Designing a nanobody against a YkoF-domain protein

How does a binder hold a surface that is partly oily and partly polar? The target, a putative thiamin/hydroxymethyl pyrimidine-binding YkoF domain protein from Bacillota, offers hydrophobic side chains on a helix and nearby strands, mixed with charges and backbone groups. Burying the first is favorable, while burying the rest without partners is costly. All structures and binding changes here come from computation, not experiment.

Target sequence: MREMAKGSIISCQLNFIPIGTEEYLSPIEEVLSLIKASGLEYTIGDMSTTLLGKPEKIFGLLAEINQSMSAADCNYTMTIVLSNLCGCE

Starting nanobody: QVKLQESGGGLVQPGGSLRLSCASSVPISIFATMGWYRQAPGKQRELVAGIKNDGSTNYADSVKGRFTISRDDAKNTVFLQMNSLTTEDTAVYYCNAILGLLGRRYEYWGQGTQVTVSS

Predicted structure:
């Protein structure tokens, strides 16, 4: 596990914050649905959500989230931390 | 609007059992953690049991082996099975949920349900 090739799997810490709407739960439900449908390994935590997978899948998911929010006319801030270090823990 | 509604409280004799339910107005799959807290008169609120999005659980030492937390995502409900009750379990029991994804702890609370253990 600790010997996985660098760059074949990356980790992503993702937070998603809808802005300027009282109906904030609907965008959150949609983003979580997209994460769960992505095929990425994920963990939904109290403080952050983490994803593990190939870069192409992670970037594709981020683009899909933006496209979905644009179609719904939903403003948001999304914070993203990416790492290519081995996720051996 | 997230609403958490507890039910199943009441009066029970020592040694008895109760099953608490917490129904959520939204899918519970959006919460990182749900749990039960309790507050007896004159005491601080304390954690009783928690259940994470992945189904893993944790319990206060005082209830281990007697209480079981579980979730039913299809019913948007979390349960607390309370067995072998003692007078020390008398309290108002509150449902709690922590919203995932936001990058900060954001909590919802129910209104509470009274559990009274008395002979």
């Amino acid at each position: 596990m600790r010997e996985m090739a660098k760059g074949s799997i990356i980790s992503c810490q993702l937070n998603f914050i809808p802005i300027g709407t009282e109906e904030y739960l609907s965008p959150i439900e949609e983003v979580l649905s997209l994460i769960k449908a992505s095929g990425l390994e994920y963990t939904i935590g109290d403080m952050s959500t983490t994803l593990l997978g190939k870069p192409e899948k992670i970037f594709g998911l981020l683009a899909e989230i933006n496209q979905s929010m644009s179609a719904a006319d939903c403003n948001y801030t999304m914070t993203i931390v990416l790492s290519n270090l081995c996720g051996c823990e | 609007q997230v609403k958490l509604q507890e039910s199943g409280g009441g009066l029970v004799q020592p040694g008895g059992s109760l099953r608490l339910s917490c129904a959520s107005s939204v899918p519970i799959s959006i919460f990182a953690t749900m749990g039960w807290y309790r507050q007896a008169p004159g005491k601080q609120r304390e954690l009783v049991a928690g259940i994470k999005n992945d189904g893993s659980t944790n319990y206060a030492d005082s209830v281990k082996g007697r209480f079981t937390i579980s979730r039913d995502d299809a019913k948007n409900t979390v349960f607390l099975q309370m067995n072998s009750l003692t007078t020390e379990d008398t309290a108002v029991y509150y449902c709690n949920a922590i919203l995932g994804l936001l990058g900060r702890r954001y909590e919802y609370w129910g209104q509470g349900t009274q559990v009274t253990v008395s002979s």

Numbering is sequential along each chain, with no antibody scheme. Each mutant is compared with the parent, the best design so far.

What happens with I30V in CDR1, plus L102V and R104H in CDR3? Result: predicted binding is essentially unchanged, and the parent stays. The smaller V30 keeps target E29 but loses L32, and V102 only grazes target I28. Position 104 hardly engages either way. A new contact between binder V26 and target L25 may offset the losses.

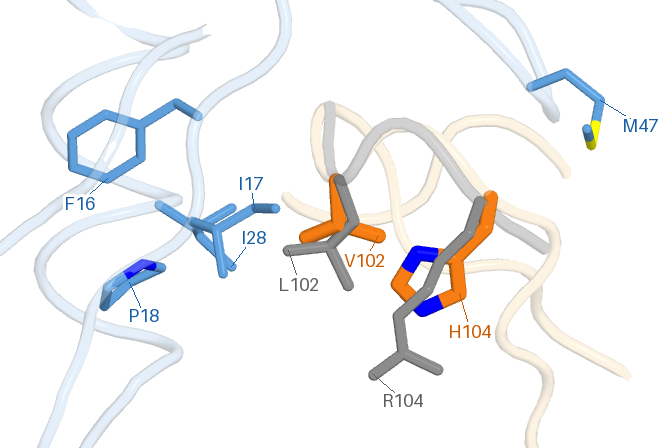
L102V and R104H near target F16, I28 and M47, with old side chains gray, new ones orange and target residues blue. These views use one predicted model apiece and draw its polar contacts as dashes; the text follows the consensus of the predictions, so the two can differ.

What about I98R, R104N and R105V, all in CDR3? Result: the mutant is a far poorer predicted binder, with no reliable placement on the target. In the parent, I98 rests against target D46 and R105 forms a salt bridge with it. Valine cannot pair with a carboxylate, which may contribute.

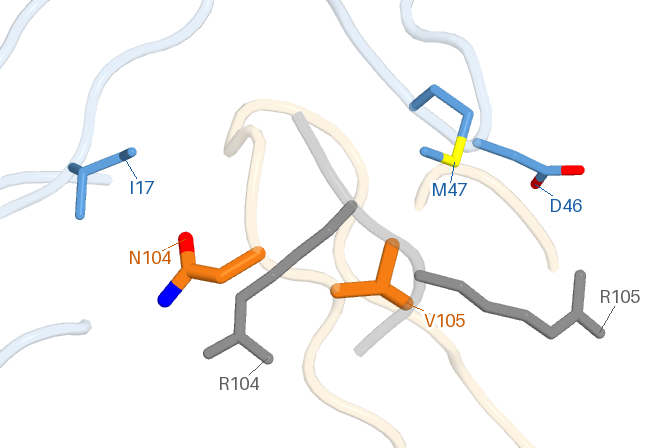
R104N and R105V near target I17, D46 and M47.

How do A32L in CDR1 and G103R in CDR3 fare? Result: the modelled interface deteriorates sharply, and the binder's position becomes uncertain. A32 sat against target I44 and G45, while G103 made backbone hydrogen bonds to target N15 and M47. Such close approaches may leave little room for long side chains.

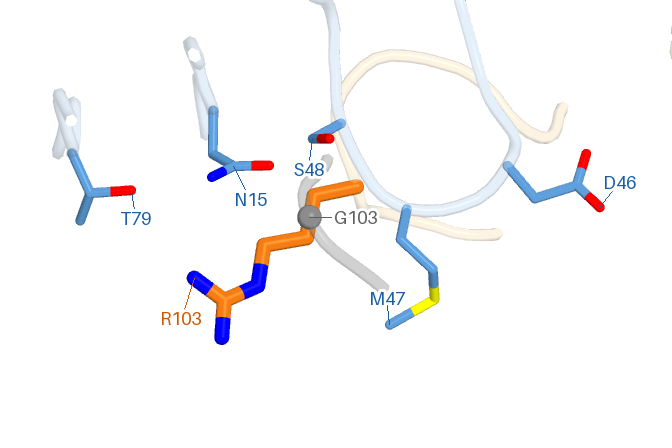
G103R near target N15, D46 and M47.

What follows from L99A and L101V in CDR3? Result: the mutant is predicted to bind far more weakly, and no dependable binding mode emerges. L99 covered target L25 and I28, and L101 reached target F16, V31, L32 and T49. Shortening both probably leaves this largely hydrophobic surface underfilled.

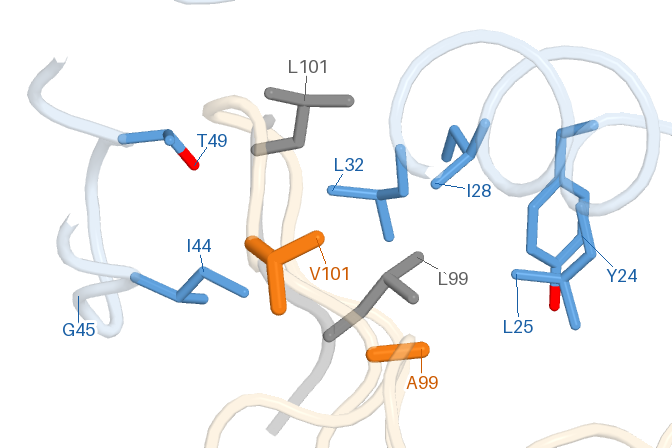
L101V and L99A near target L25, I28, L32 and T49.

What do S29W and A32Y do in CDR1? Result: the mutant is predicted to bind worse. W29 trades a backbone hydrogen bond to target K36 for contact with target L32, S33, K36 and I44. Y32 shifts from target I44 toward D46, which loses its hydrogen bond to binder T33. The added bulk apparently does not repay the disturbance.

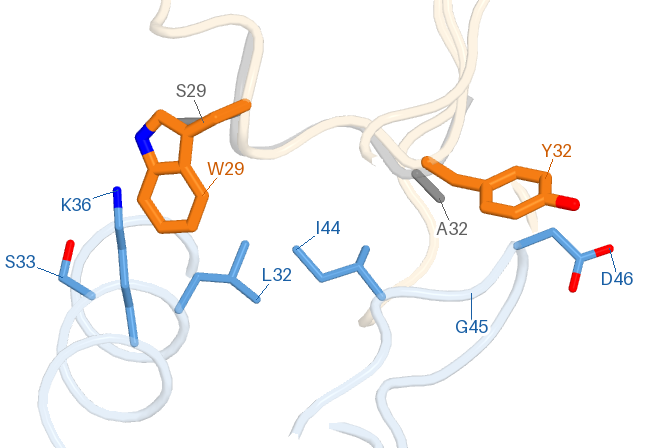
S29W and A32Y near target L32, K36, I44 and D46.

And I30F in CDR1 with L102I in CDR3? Result: this is a poorer predicted binder. F30 gains target L25 but gives up L32, and binder S29 loses its bond to target K36. I102 meets target I28 just as leucine did, so the visible disruption lies in CDR1.

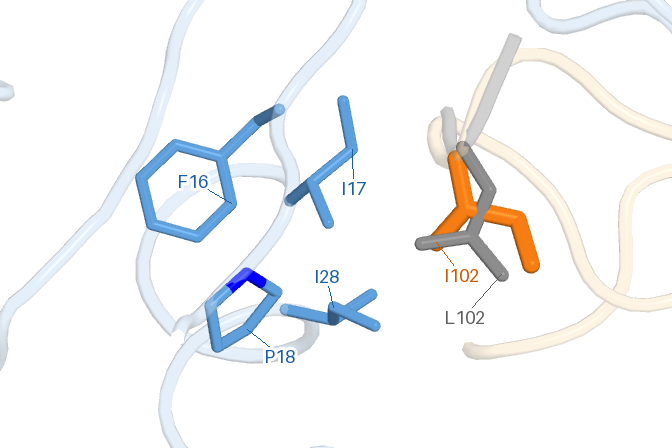
L102I near target F16, I17 and I28.

What comes of P27T in CDR1, with Y106E and Y108W in CDR3? Result: the modelled interface improves, and this mutant becomes the parent. T27 keeps proline's contact with target E29. W108 gives up the hydrogen bond to target Y24, but E106 makes one where tyrosine had only brushed it. A carboxylate is a good acceptor for a phenolic hydroxyl. Binder Q1 also bonds to target E23, and no single change can take the credit.

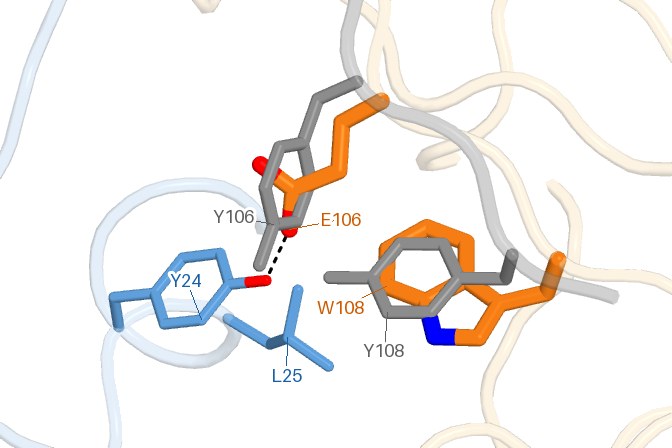
Y108W and Y106E near target Y24 and L25.

How does this parent respond to L102I and R104K in CDR3? Result: the mutant is predicted to bind more tightly, and both changes carry forward. I102 still lies against target I28, and position 104 remains marginal. Elsewhere, binder I30 gains target L25 and binder L101 gains target I28, while the Q1 bond disappears. The benefit may be indirect, and L102I has now appeared in both a poorer and a better mutant.

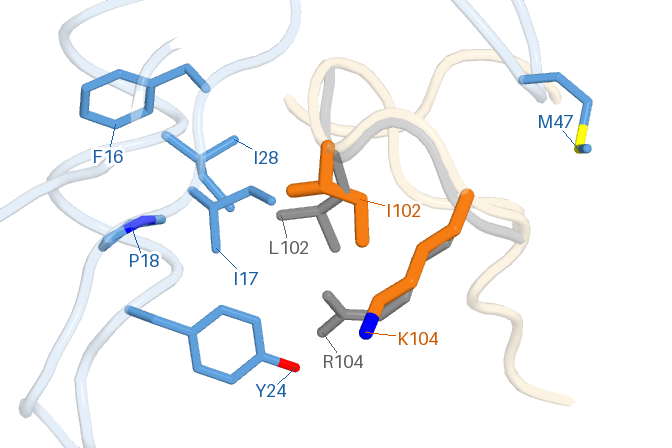
L102I and R104K near target F16, I28 and M47.

What of I30P in CDR1, with L101I and G103H in CDR3? Result: predicted binding is far worse, with no trustworthy pose. I30 had spanned target L25, E29 and L32, and L101 had combined broad hydrophobic contact with a backbone bond to target F16. G103 only skimmed the target in this parent. Proline restricts the backbone and isoleucine branches closer to it than leucine, so either might spoil the fit.

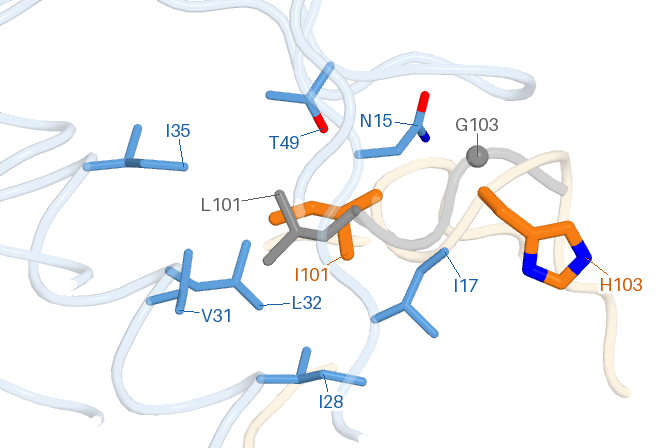
L101I and G103H near target N15, I28, V31 and L32.

What is the effect of I30V in CDR1 and L99M in CDR3? Result: the modelled interface deteriorates greatly. V30 no longer reaches target L25, and binder L101 loses target T49, although M99 retains target L25 and I28. These modest differences do not explain so large a drop.

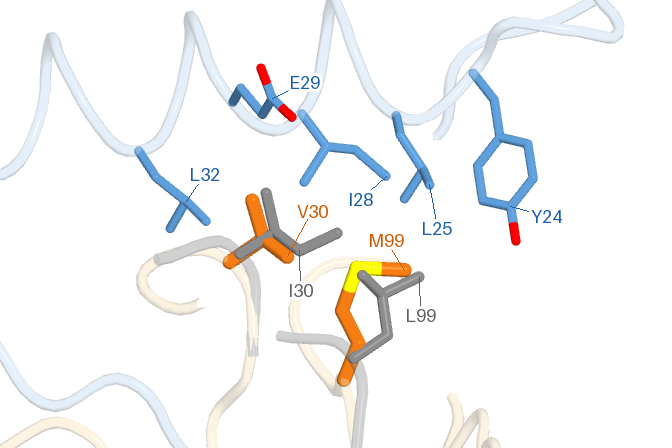
L99M and I30V near target L25, I28, E29 and L32.

Where do A32S in CDR1, and L101G and I102L in CDR3, lead? Result: the mutant is predicted to bind much more weakly. The pose shifts, with S32 bonding to target D46, G101 bonding to target G45 and T49, and L102 spreading over target I28, L32 and I44. The new hydrogen bonds seem a poor substitute for L101's hydrophobic contacts and its backbone pairing with target F16.

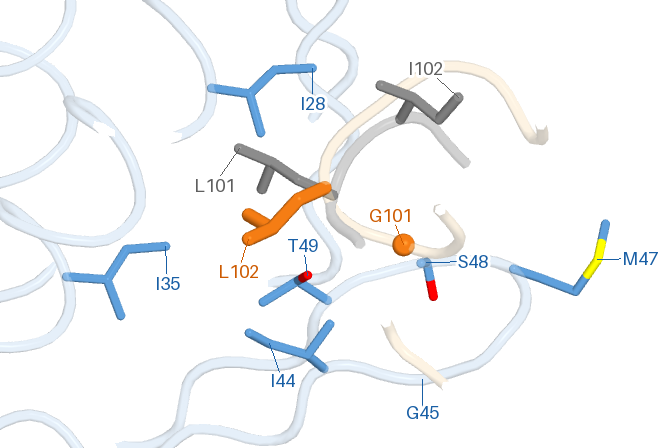
L101G and I102L near target I28, I44, G45 and T49.

What happens when CDR3 takes L99V, G100D and I102N? Result: this is a much poorer predicted binder, and its placement is unresolved. L99 and I102 both covered target I28, with G100 lying lightly alongside. Shortening one and introducing two polar groups plausibly mismatches this oily patch.

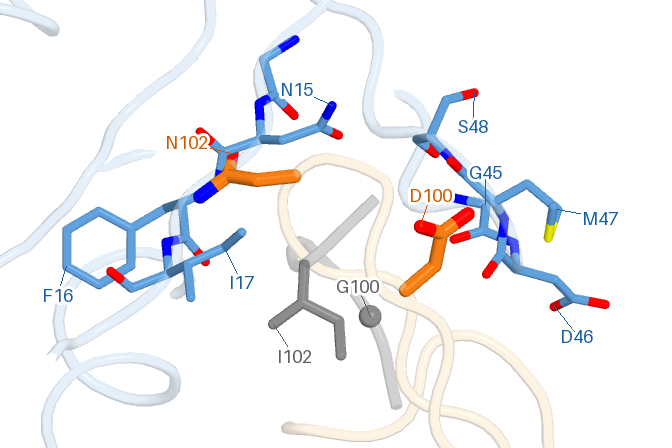
I102N and G100D, laid onto the earlier design's pose, near target F16, G45, D46 and M47.

What about S29R and T33D in CDR1, with E106N in CDR3? Result: the mutant is predicted to bind far worse. T33 had hydrogen-bonded to target D46, whereas D33 puts a like charge beside it, probably causing repulsion. N106 loses the bond to target Y24, and R29, like serine, makes only glancing contact.

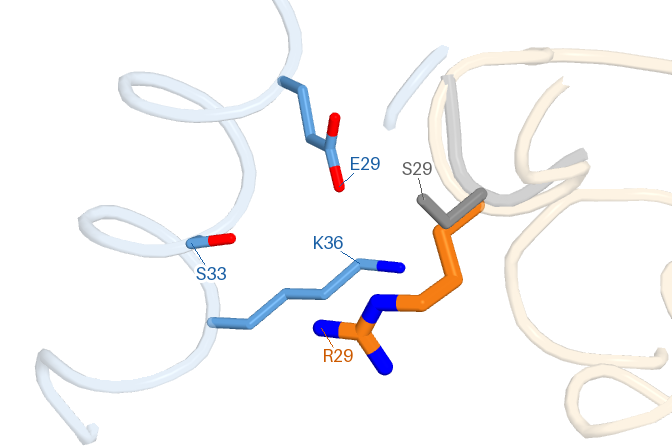
S29R near target E29, S33 and K36.

How do N53W in CDR2, and L99S and L101W in CDR3, compare? Result: the modelled interface deteriorates. W53 gives up a bond to target K36 but bonds to the backbone of target I44. W101 keeps the backbone bond to target F16 and reaches target I35 and I44, so a larger ring appears to fit. However, S99 abandons target L25 and I28, and binder T33 loses its bond to target D46, which may outweigh the gains.

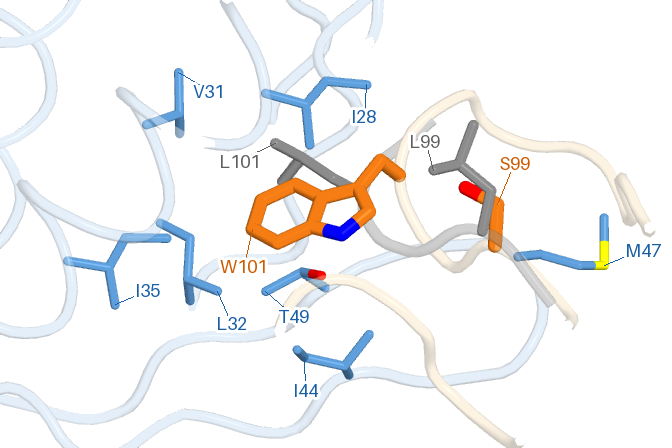
L101W and L99S near target I28, L32, I35 and I44.

What do N53L in CDR2, and G100S and E106F in CDR3, bring? Result: the mutant is a far poorer predicted binder. The new side chains at 53 and 106 cannot hydrogen-bond, and the links to target K36 and Y24 vanish. S100 gains a bond to target G45, but binder L99 and L101 lose side-chain contact with target L25 and F16 respectively, suggesting a displaced loop.

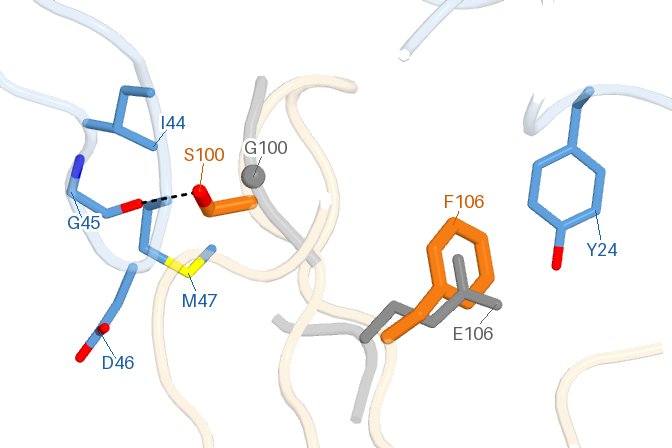
G100S and E106F near target Y24, G45 and D46.

What follows from T27P in CDR1 and L101P in CDR3? Result: the mutant is predicted to bind far more weakly. Position 27 regains its starting residue and still meets target E29. P101 keeps only target L32 and loses the backbone bond to target F16. Proline is compact and has no amide hydrogen to donate, making it the likelier cause.

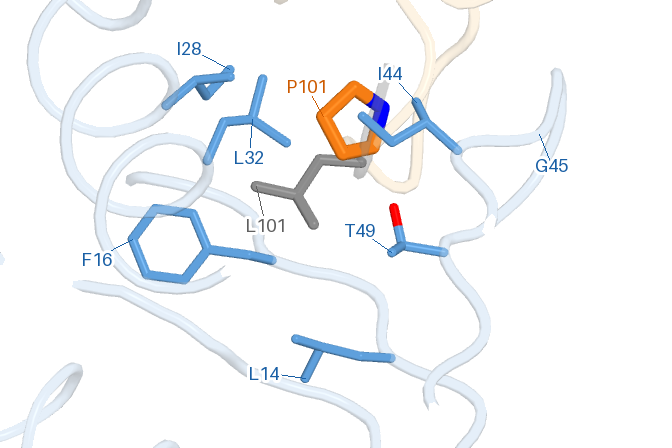
L101P near target F16, I28, L32 and T49.

How does CDR1 respond to T27V, S29G and I30G? Result: the modelled interface deteriorates severely. V27 keeps target E29, and G29 makes a backbone bond to target K36. G30, however, loses target L25 and E29 and scarcely reaches L32. Two adjacent glycines may also loosen the loop.

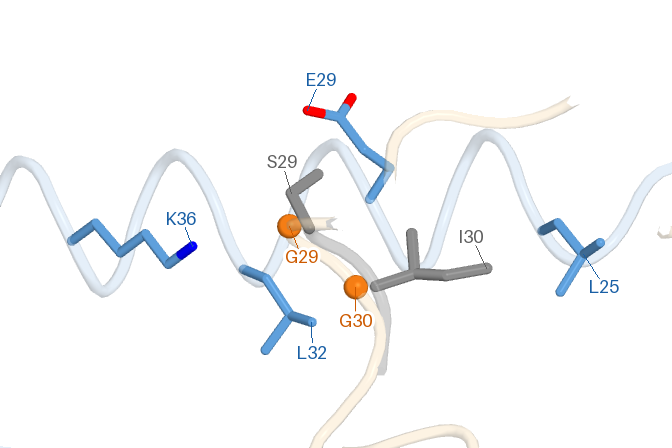
I30G and S29G near target L25, E29, L32 and K36.

The best design overall carries P27T, L102I, R104K, Y106E and Y108W. It is predicted to bind far better than the starting nanobody, though its modelled interface is only moderately confident.

Final nanobody: QVKLQESGGGLVQPGGSLRLSCASSVTISIFATMGWYRQAPGKQRELVAGIKNDGSTNYADSVKGRFTISRDDAKNTVFLQMNSLTTEDTAVYYCNAILGLIGKREEWWGQGTQVTVSS

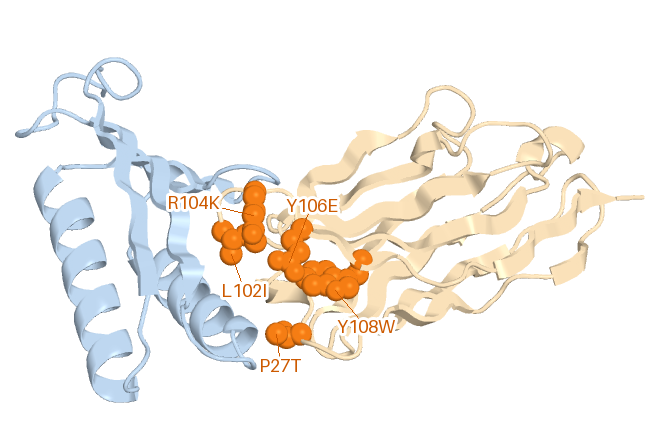
The final complex, with the target pale blue, the binder pale orange and side chains that differ from the start as orange spheres.

What does this target want? Since changes always came in groups, the advice for each position is an inference. The predictions favor a hydrophobic core in which binder L101 contacts target F16, I28, V31, L32 and T49 while its backbone bonds to F16. Binder L99, I102 and I30 complete the cover over target L25, I28 and L32, and branched aliphatic side chains of this size appear to suit them.

Around that core, the predictions favor matched polar partners: binder T33 for target D46, binder N53 for target K36, and binder E106 for target Y24. They also favor keeping binder A32, G100 and G103 small. They argue against shrinking the core leucines, putting proline at 101, stripping the side chain from position 30, or placing a negative charge beside target D46.